# Single changes to a minibinder against a Prevotella diphosphokinase

Target, 2-amino-4-hydroxy-6-hydroxymethyldihydropteridine diphosphokinase from Prevotella (possibly one domain of it): MDKGTRIIVSIGSNFNAKENITLAKRKLAFMLGNDTVFTKEMWTDPIGIESEKFINCICFSTTKHTLSQITKAFKQLEKRCERSKKNDLQNKITLDIDILMYGETKLHIDDWNRDYIKTLMNDYENNKELFIIDKTL

Starting design, an 86-residue helical minibinder: MSKKLSKKEKKEIKEEIKKLKEEAKKSSSPESRFFYLEQIFMLMLELNLDSKKFIEIVEEVLKNASEEERKERLKEVKKKLKILDL

In silico complex, binder last:
């Protein structure tokens, strides 16, 4: 059975961050392949805004959805977490979901150079055996 | 700051779930049907998901689908719910 297309997704939040990240992880794990794994969660200082700290993590998985479908679904996830324009004006980022890679195509190229992205990517590579799902069950 | 869904917001989510269920039933594509079911799942999580009720929705949506599609999708859904401890 075709596992689908590789996908790497960044998620972040600085408002109700633990609750929003936990919910987002469950939604992503259902929508994406059964080989979904998440890096550790990392607290980061806000850049360019005055806010509480962010929780960030990266999701590695596969998907049978097209890039267009998954992009629309992720925009809806963000929308459902950010139901108030007041939050945006107050630098309250309830959920931010970015596709970093779809298949062999890198997206959000500037994000790949951010320190927390590099840290979480390296953590995944150094602990790859812990994240790999056994496919011969 | 704790954020809870209002009675109006819960009603709107339930209405969206109903709408998505009807769209899934009208779909002729197995891929589109399951994409709608995934959206329903994500909305039900906001309502403190009842996994038994979600499985009932999956069965309802797939009632007229091929036996192969029903069998494969139900197996997949039950596996994902178990992985998520739901």
């Amino acid at each position: 059975m075709d596992k689908g297309t590789r996908i790497i997704v960044s998620i972040g939040s600085n408002f109700n961050a633990k609750e929003n990240i936990t919910l987002a992880k469950r939604k992503l794990a259902f929508m994406l392949g059964n080989d979904t794994v998440f890096t550790k969660e990392m607290w980061t200082d806000p850049i360019g805004i005055e806010s509480e700290k962010f929780i960030n993590c990266i999701c590695f998985s596969t998907t049978k959805h097209t890039l267009s479908q998954i992009t629309k679904a992720f925009k809806q996830l963000e929308k459902r977490c950010e139901r108030s324009k007041k939050n945006d004006l107050q630098n309250k980022i309830t959920l931010d979901i970015d596709i970093l890679m779809y298949g062999e195509t890198k997206l959000h190229i500037d994000d790949w150079n951010r320190d927390y992205i590099k840290t979480l990517m390296n953590d995944y590579e150094n602990n790859k055996e812990l994240f790999i799902i056994d496919k011969t069950l | 700051m704790s954020k809870k869904l209002s009675k109006k917001e819960k009603k709107e989510i339930k209405e969206e779930i109903k709408k998505l269920k009807e769209e899934a039933k009208k779909s002729s594509s197995p891929e589109s049907r399951f994409f709608y079911l995934e959206q329903i799942f994500m909305l039900m999580l906001e309502l403190n998901l009842d996994s038994k009720k979600f499985i009932e929705i999956v069965e309802e949506v797939l009632k007229n689908a091929s036996e192969e599609e029903r069998k494969e999708r139900l197996k997949e859904v039950k596996k994902k719910l178990k992985i998520l401890d739901l």

The site was mostly helical, spanning target residues Leu23 to Leu32 and His65 to Arg80. Nonpolar Phe30, Met31 and Leu77 lay alongside basic Lys27 and Arg80, and the binder met them mainly with its second helix. All structures and outcomes here were computed, and none was measured in a laboratory.

Each mutant was made from, and compared with, the best design so far.

## 1. Leu45 to Gln

The model indicated that Leu45 to Gln greatly weakened the interface. In the binder's second helix, Leu45 had rested against target Leu23, Arg26 and Lys27. The mutant could not be placed reliably on the target, perhaps because a polar amide was a poor substitute for that nonpolar surface.

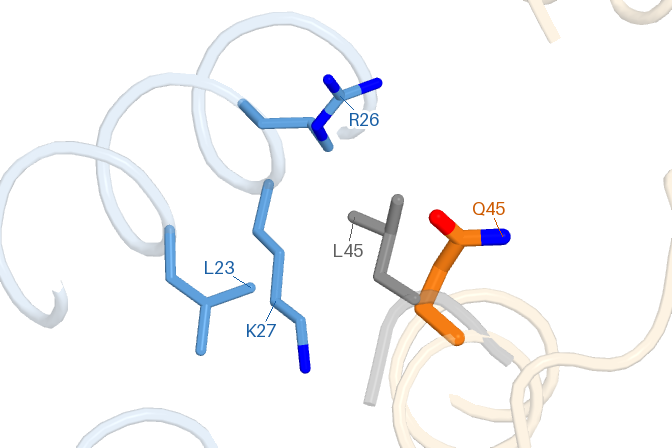
Leu45 to Gln near target Leu23, Arg26 and Lys27, with the old side chain gray, the new one orange and target residues blue. These views use one predicted model apiece and draw its polar contacts as dashes; only those that persist from model to model count as bonds in the text.

## 2. Ile83 to Arg

By the model's account, Ile83 to Arg likely enhanced binding. From the binder's fourth helix, isoleucine had only grazed target Asn34. Arginine lay against that loop residue and hydrogen-bonded to its backbone, so its reach and donor groups probably helped. The change was carried forward.

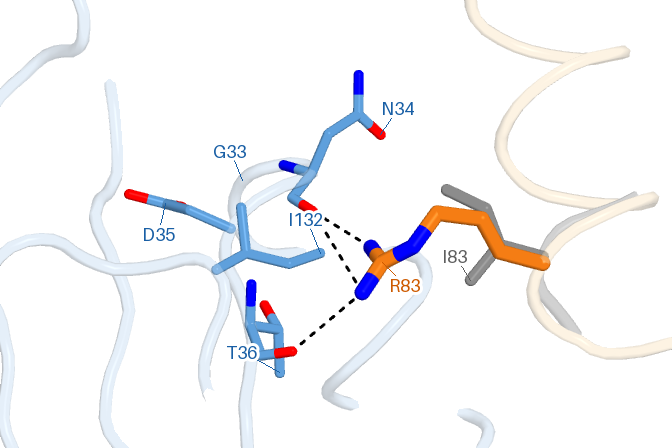
Ile83 to Arg beside target Gly33, Asn34 and Asp35.

## 3. Glu31 to Asn

Glu31 to Asn was a predicted gain for binding. In the binder's second helix, glutamate had made no lasting target contact, while asparagine brushed target Lys64 and His65. Binder Glu38 also gained packing against His65, which may have mattered more than those light touches. The change was kept.

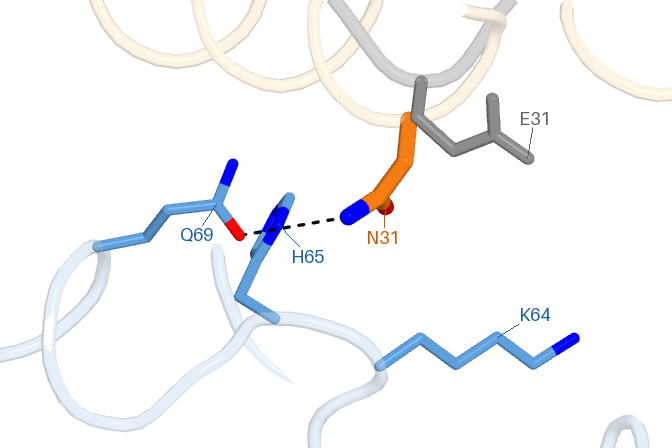
Glu31 to Asn near target Lys64, His65 and Gln69.

## 4. Gln39 to His

In this binder, Gln39 to His sharply reduced predicted binding. The glutamine, in the second helix, had lacked a consistent partner. Histidine formed a hydrogen bond to target Gln76, but binder Glu38 lost its packing on target His65. The rigid ring may have unsettled the neighboring fit.

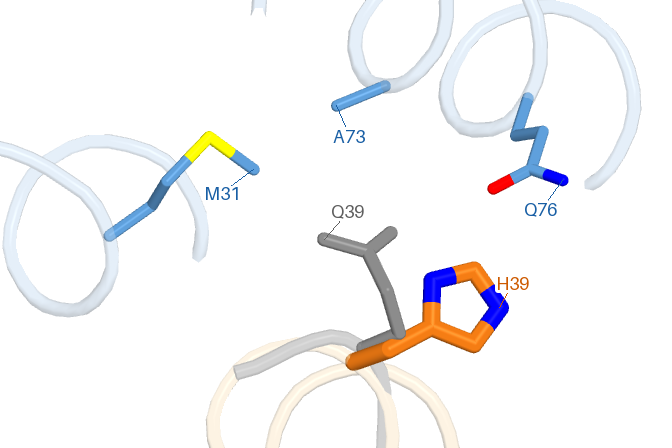
Gln39 to His near target Met31, Ala73 and Gln76.

## 5. Leu45 to Ile

Leu45 to Ile seemed not to matter for predicted binding and was not kept. In this comparison, leucine touched target Leu23 and Lys27, and isoleucine also reached Arg26. Together with the glutamine mutant, this suggested that nonpolar character mattered more here than exact shape.

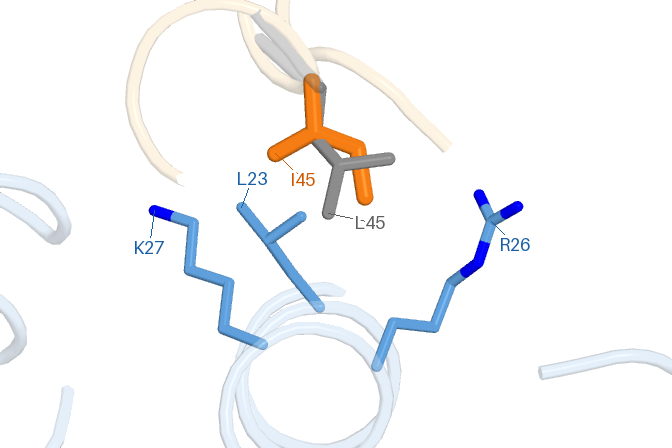
Leu45 to Ile against target Leu23, Arg26 and Lys27.

## 6. Glu38 to Gln

Glu38 to Gln was expected to weaken binding severely. From the binder's second helix, glutamate had packed against target Phe30, Met31 and His65 and hydrogen-bonded to His65. Glutamine retained that bond and added one to the Met31 backbone, but no longer packed on His65. The extra bond apparently could not compensate for losing the negative charge or the closer fit.

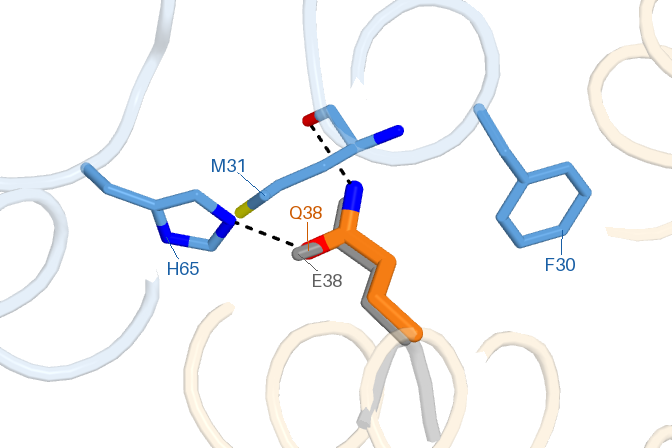
Glu38 to Gln among target Phe30, Met31 and His65.

## 7. Asn31 to Thr

The model indicated that Asn31 to Thr weakened the interface. Asparagine had lightly touched target Lys64 and His65, and threonine did the same with His65 and Gln69. Such faint contacts did not explain the difference.

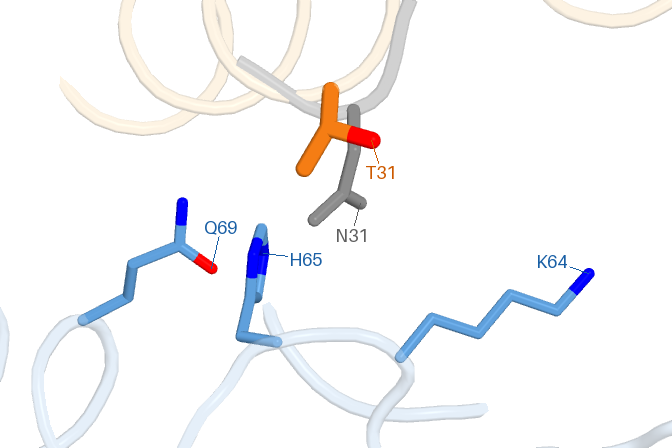
Asn31 to Thr near target Lys64, His65 and Gln69.

## 8. Arg83 to Tyr

According to the model, binder Arg83 to Tyr likely diminished binding. In this comparison, arginine hydrogen-bonded to target Asn34 and the backbone of target Ala29, whereas tyrosine found no stable contact. Like the original isoleucine, it probably lacked the flexible, polar reach suited to this edge of the site.

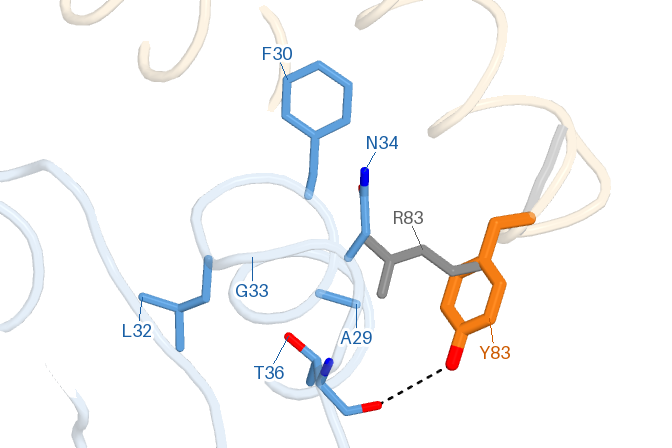
Binder Arg83 to Tyr near target Ala29, Phe30 and Asn34.

## 9. Phe35 to Ile

Phe35 to Ile was a large predicted loss for binding. The ring, on the binder's second helix, had covered target His65, Gln69 and Ala73. Isoleucine no longer reached Ala73, suggesting that this patch needed a broad side chain as well as a nonpolar one.

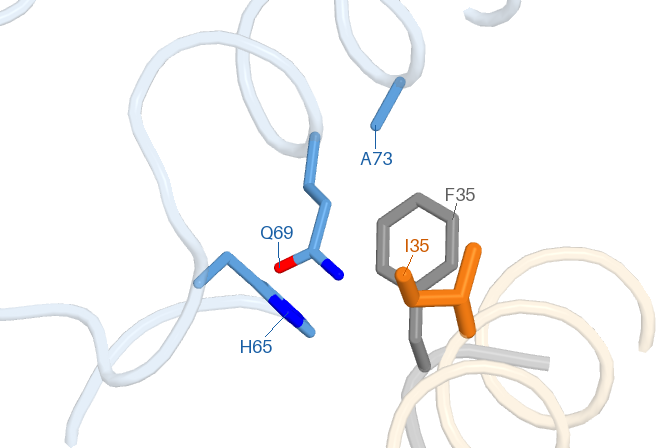
Phe35 to Ile against target His65, Gln69 and Ala73.

## 10. Lys80 to Ser

In this binder, Lys80 to Ser reduced predicted binding. Extending from the fourth helix, lysine had hydrogen-bonded to the backbone of target Phe30 and Leu32. Serine still touched Phe30 and bonded to target Asn34, but was presumably too short to serve those backbone carbonyls.

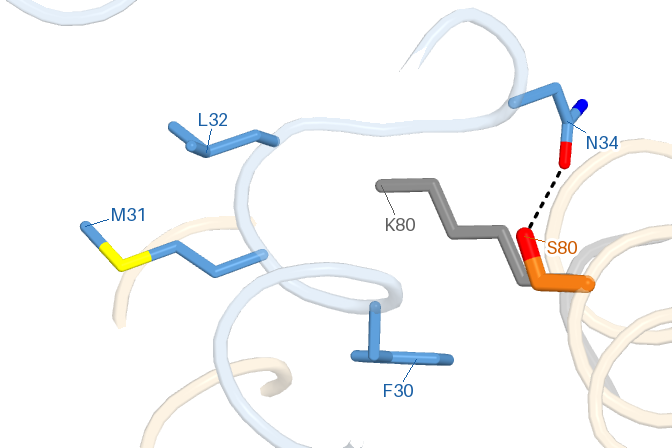
Binder Lys80 to Ser near target Phe30, Leu32 and Asn34.

## 11. Leu81 to Arg

Leu81 to Arg seemed to hurt predicted binding badly. Leucine, in the binder's fourth helix, had only skimmed target Phe30, and arginine made no persistent target contact. Binder Glu38 lost its packing on target Met31 and His65, so the new charge may have acted indirectly by disturbing the binder's helices.

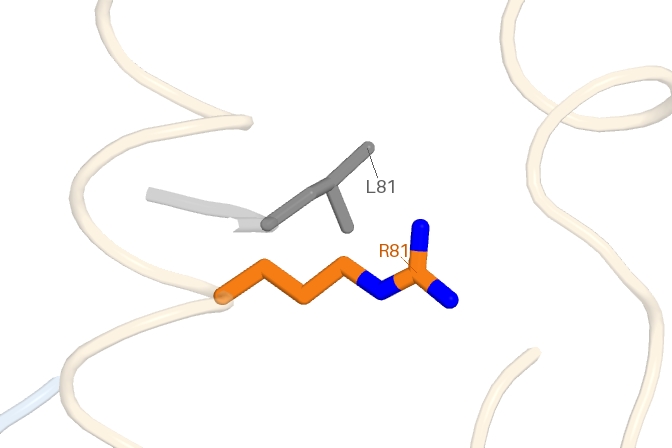
Leu81 to Arg, with the old binder laid onto the new pose and no target residue close enough to draw.

## 12. Met42 to Val

Met42 to Val was expected to improve binding and was carried forward. In the middle of the binder's second helix, methionine touched target Lys27 and Leu77 in this comparison, and valine also met Met31. The smaller side chain may have let the binder settle differently.

Target Arg80 gained a salt bridge from binder Glu16 and a hydrogen bond from binder Gln39, although binder Glu46 stopped packing on it. Binder Glu9 moved away from the like charge of target Glu82 and against target Arg83, while binder Lys3 lost its salt bridge to Glu82.

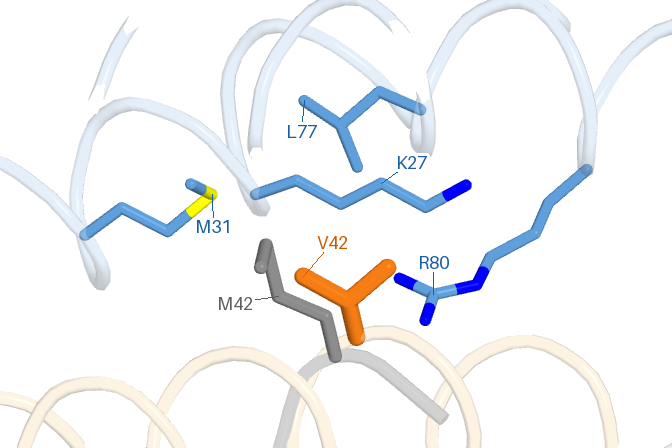
Met42 to Val among target Lys27, Met31, Leu77 and Arg80.

## 13. Glu38 to Asn

The model indicated that Glu38 to Asn greatly weakened the interface. Asparagine kept the hydrogen bond to target His65 but lost the packing against it, and binder Glu16 and Gln39 let go of target Arg80. Both neutral amides had now fared poorly, pointing to a need for glutamate's charge.

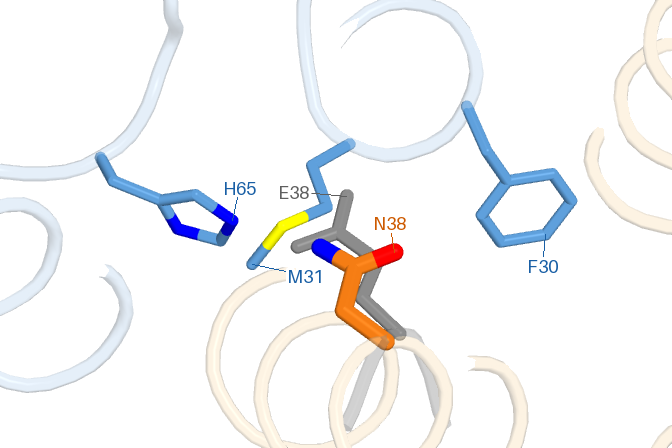
Glu38 to Asn among target Phe30, Met31 and His65.

## 14. Gln39 to Met

Going by the model, Gln39 to Met likely diminished binding. Methionine exchanged the hydrogen bond to target Arg80 for packing on target Ala73 and Gln76. That bond may have mattered here, but histidine had fared poorly before it formed, so glutamine's flexible, polar character may have suited the position more generally.

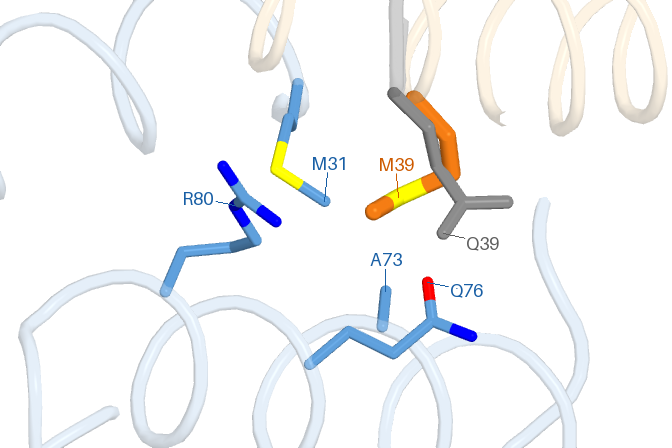
Gln39 to Met near target Ala73, Gln76 and Arg80.

## 15. Phe54 to Leu

Phe54 to Leu was a major predicted loss for binding. Both residues touched target Phe30 from the binder's third helix, but with leucine, binder Glu16 and Gln39 lost their bonds to target Arg80. The larger aromatic ring may have held the whole binder in position.

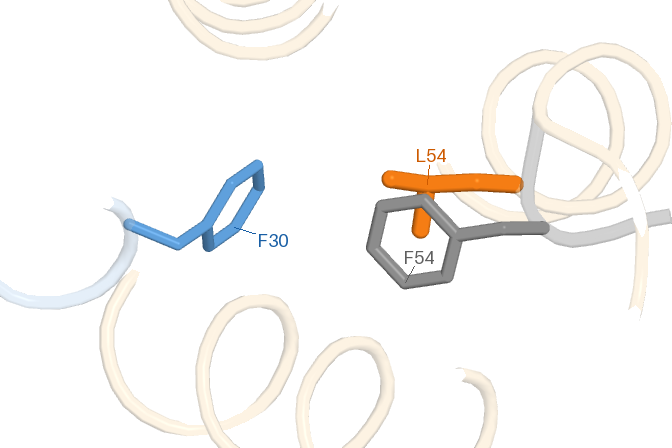
Phe54 to Leu against target Phe30.

## 16. Lys79 to Gln

In this binder, Lys79 to Gln did not appreciably alter predicted binding and was not kept. Either residue only grazed target Asn34 from the fourth helix. Binder Arg83 lost its bond to the Asn34 backbone, a contact that had come and gone between predictions.

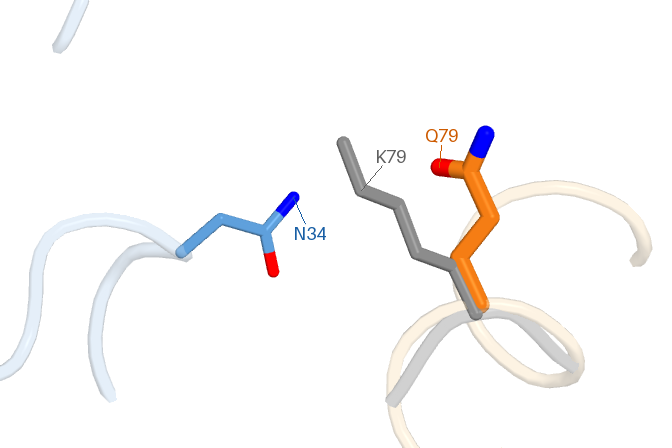
Lys79 to Gln near target Asn34.

## 17. Ser32 to Thr

Ser32 to Thr seemed to make little difference to predicted binding and was not kept. Both side chains just brushed target Gln69 from the binder's second helix, which probably left room for the added methyl group.

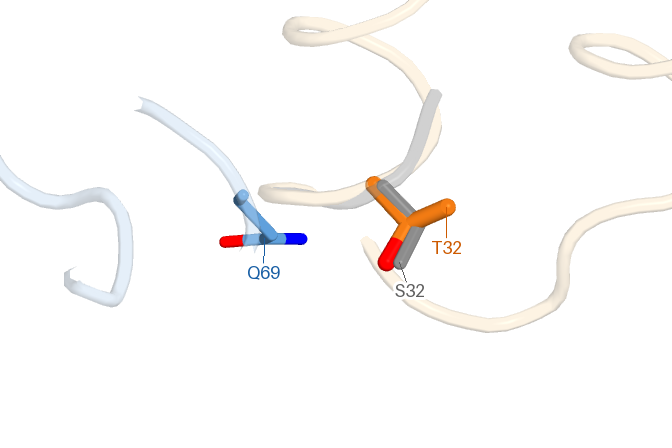
Ser32 to Thr near target Gln69.

## The final design

The overall best design combined Ile83 to Arg, Glu31 to Asn and Met42 to Val. It was predicted to bind far better than the starting design, and its interface was modelled with confidence.

Final sequence: MSKKLSKKEKKEIKEEIKKLKEEAKKSSSPNSRFFYLEQIFVLMLELNLDSKKFIEIVEEVLKNASEEERKERLKEVKKKLKRLDL

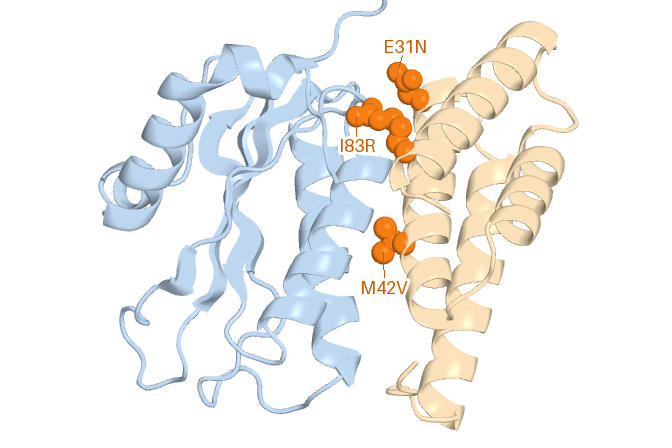
The final complex, with the target pale blue, the binder pale orange and the side chains that differ from the start as orange spheres.

## What this target wants from a binder

The predictions favored nonpolar cover for target Phe30, supplied by binder Phe41, Phe54 and Leu84, and a broad ring at binder position 35 across target His65, Gln69 and Ala73. Compact valine was preferred to methionine at position 42, over target Met31 and Leu77. Position 45 accepted leucine or isoleucine.

Among polar contacts, they favored binder Glu38 at target His65, and long, basic side chains at binder positions 80 and 83 to reach the target backbone between Phe30 and Asn34. Asparagine was the best residue tried at binder position 31. In the final model, binder Glu16 and Gln39 held target Arg80, while binder Glu46 paired with target Lys27 and Arg83, although neither glutamate was varied.

The predictions argued against shrinking binder Phe35, Phe54 or Lys80, neutralizing Glu38, replacing Gln39 with histidine or methionine, and putting glutamine at position 45 or arginine at 81. A new hydrogen bond alone was a poor guide, since several mutants gained one and were still predicted to bind less well.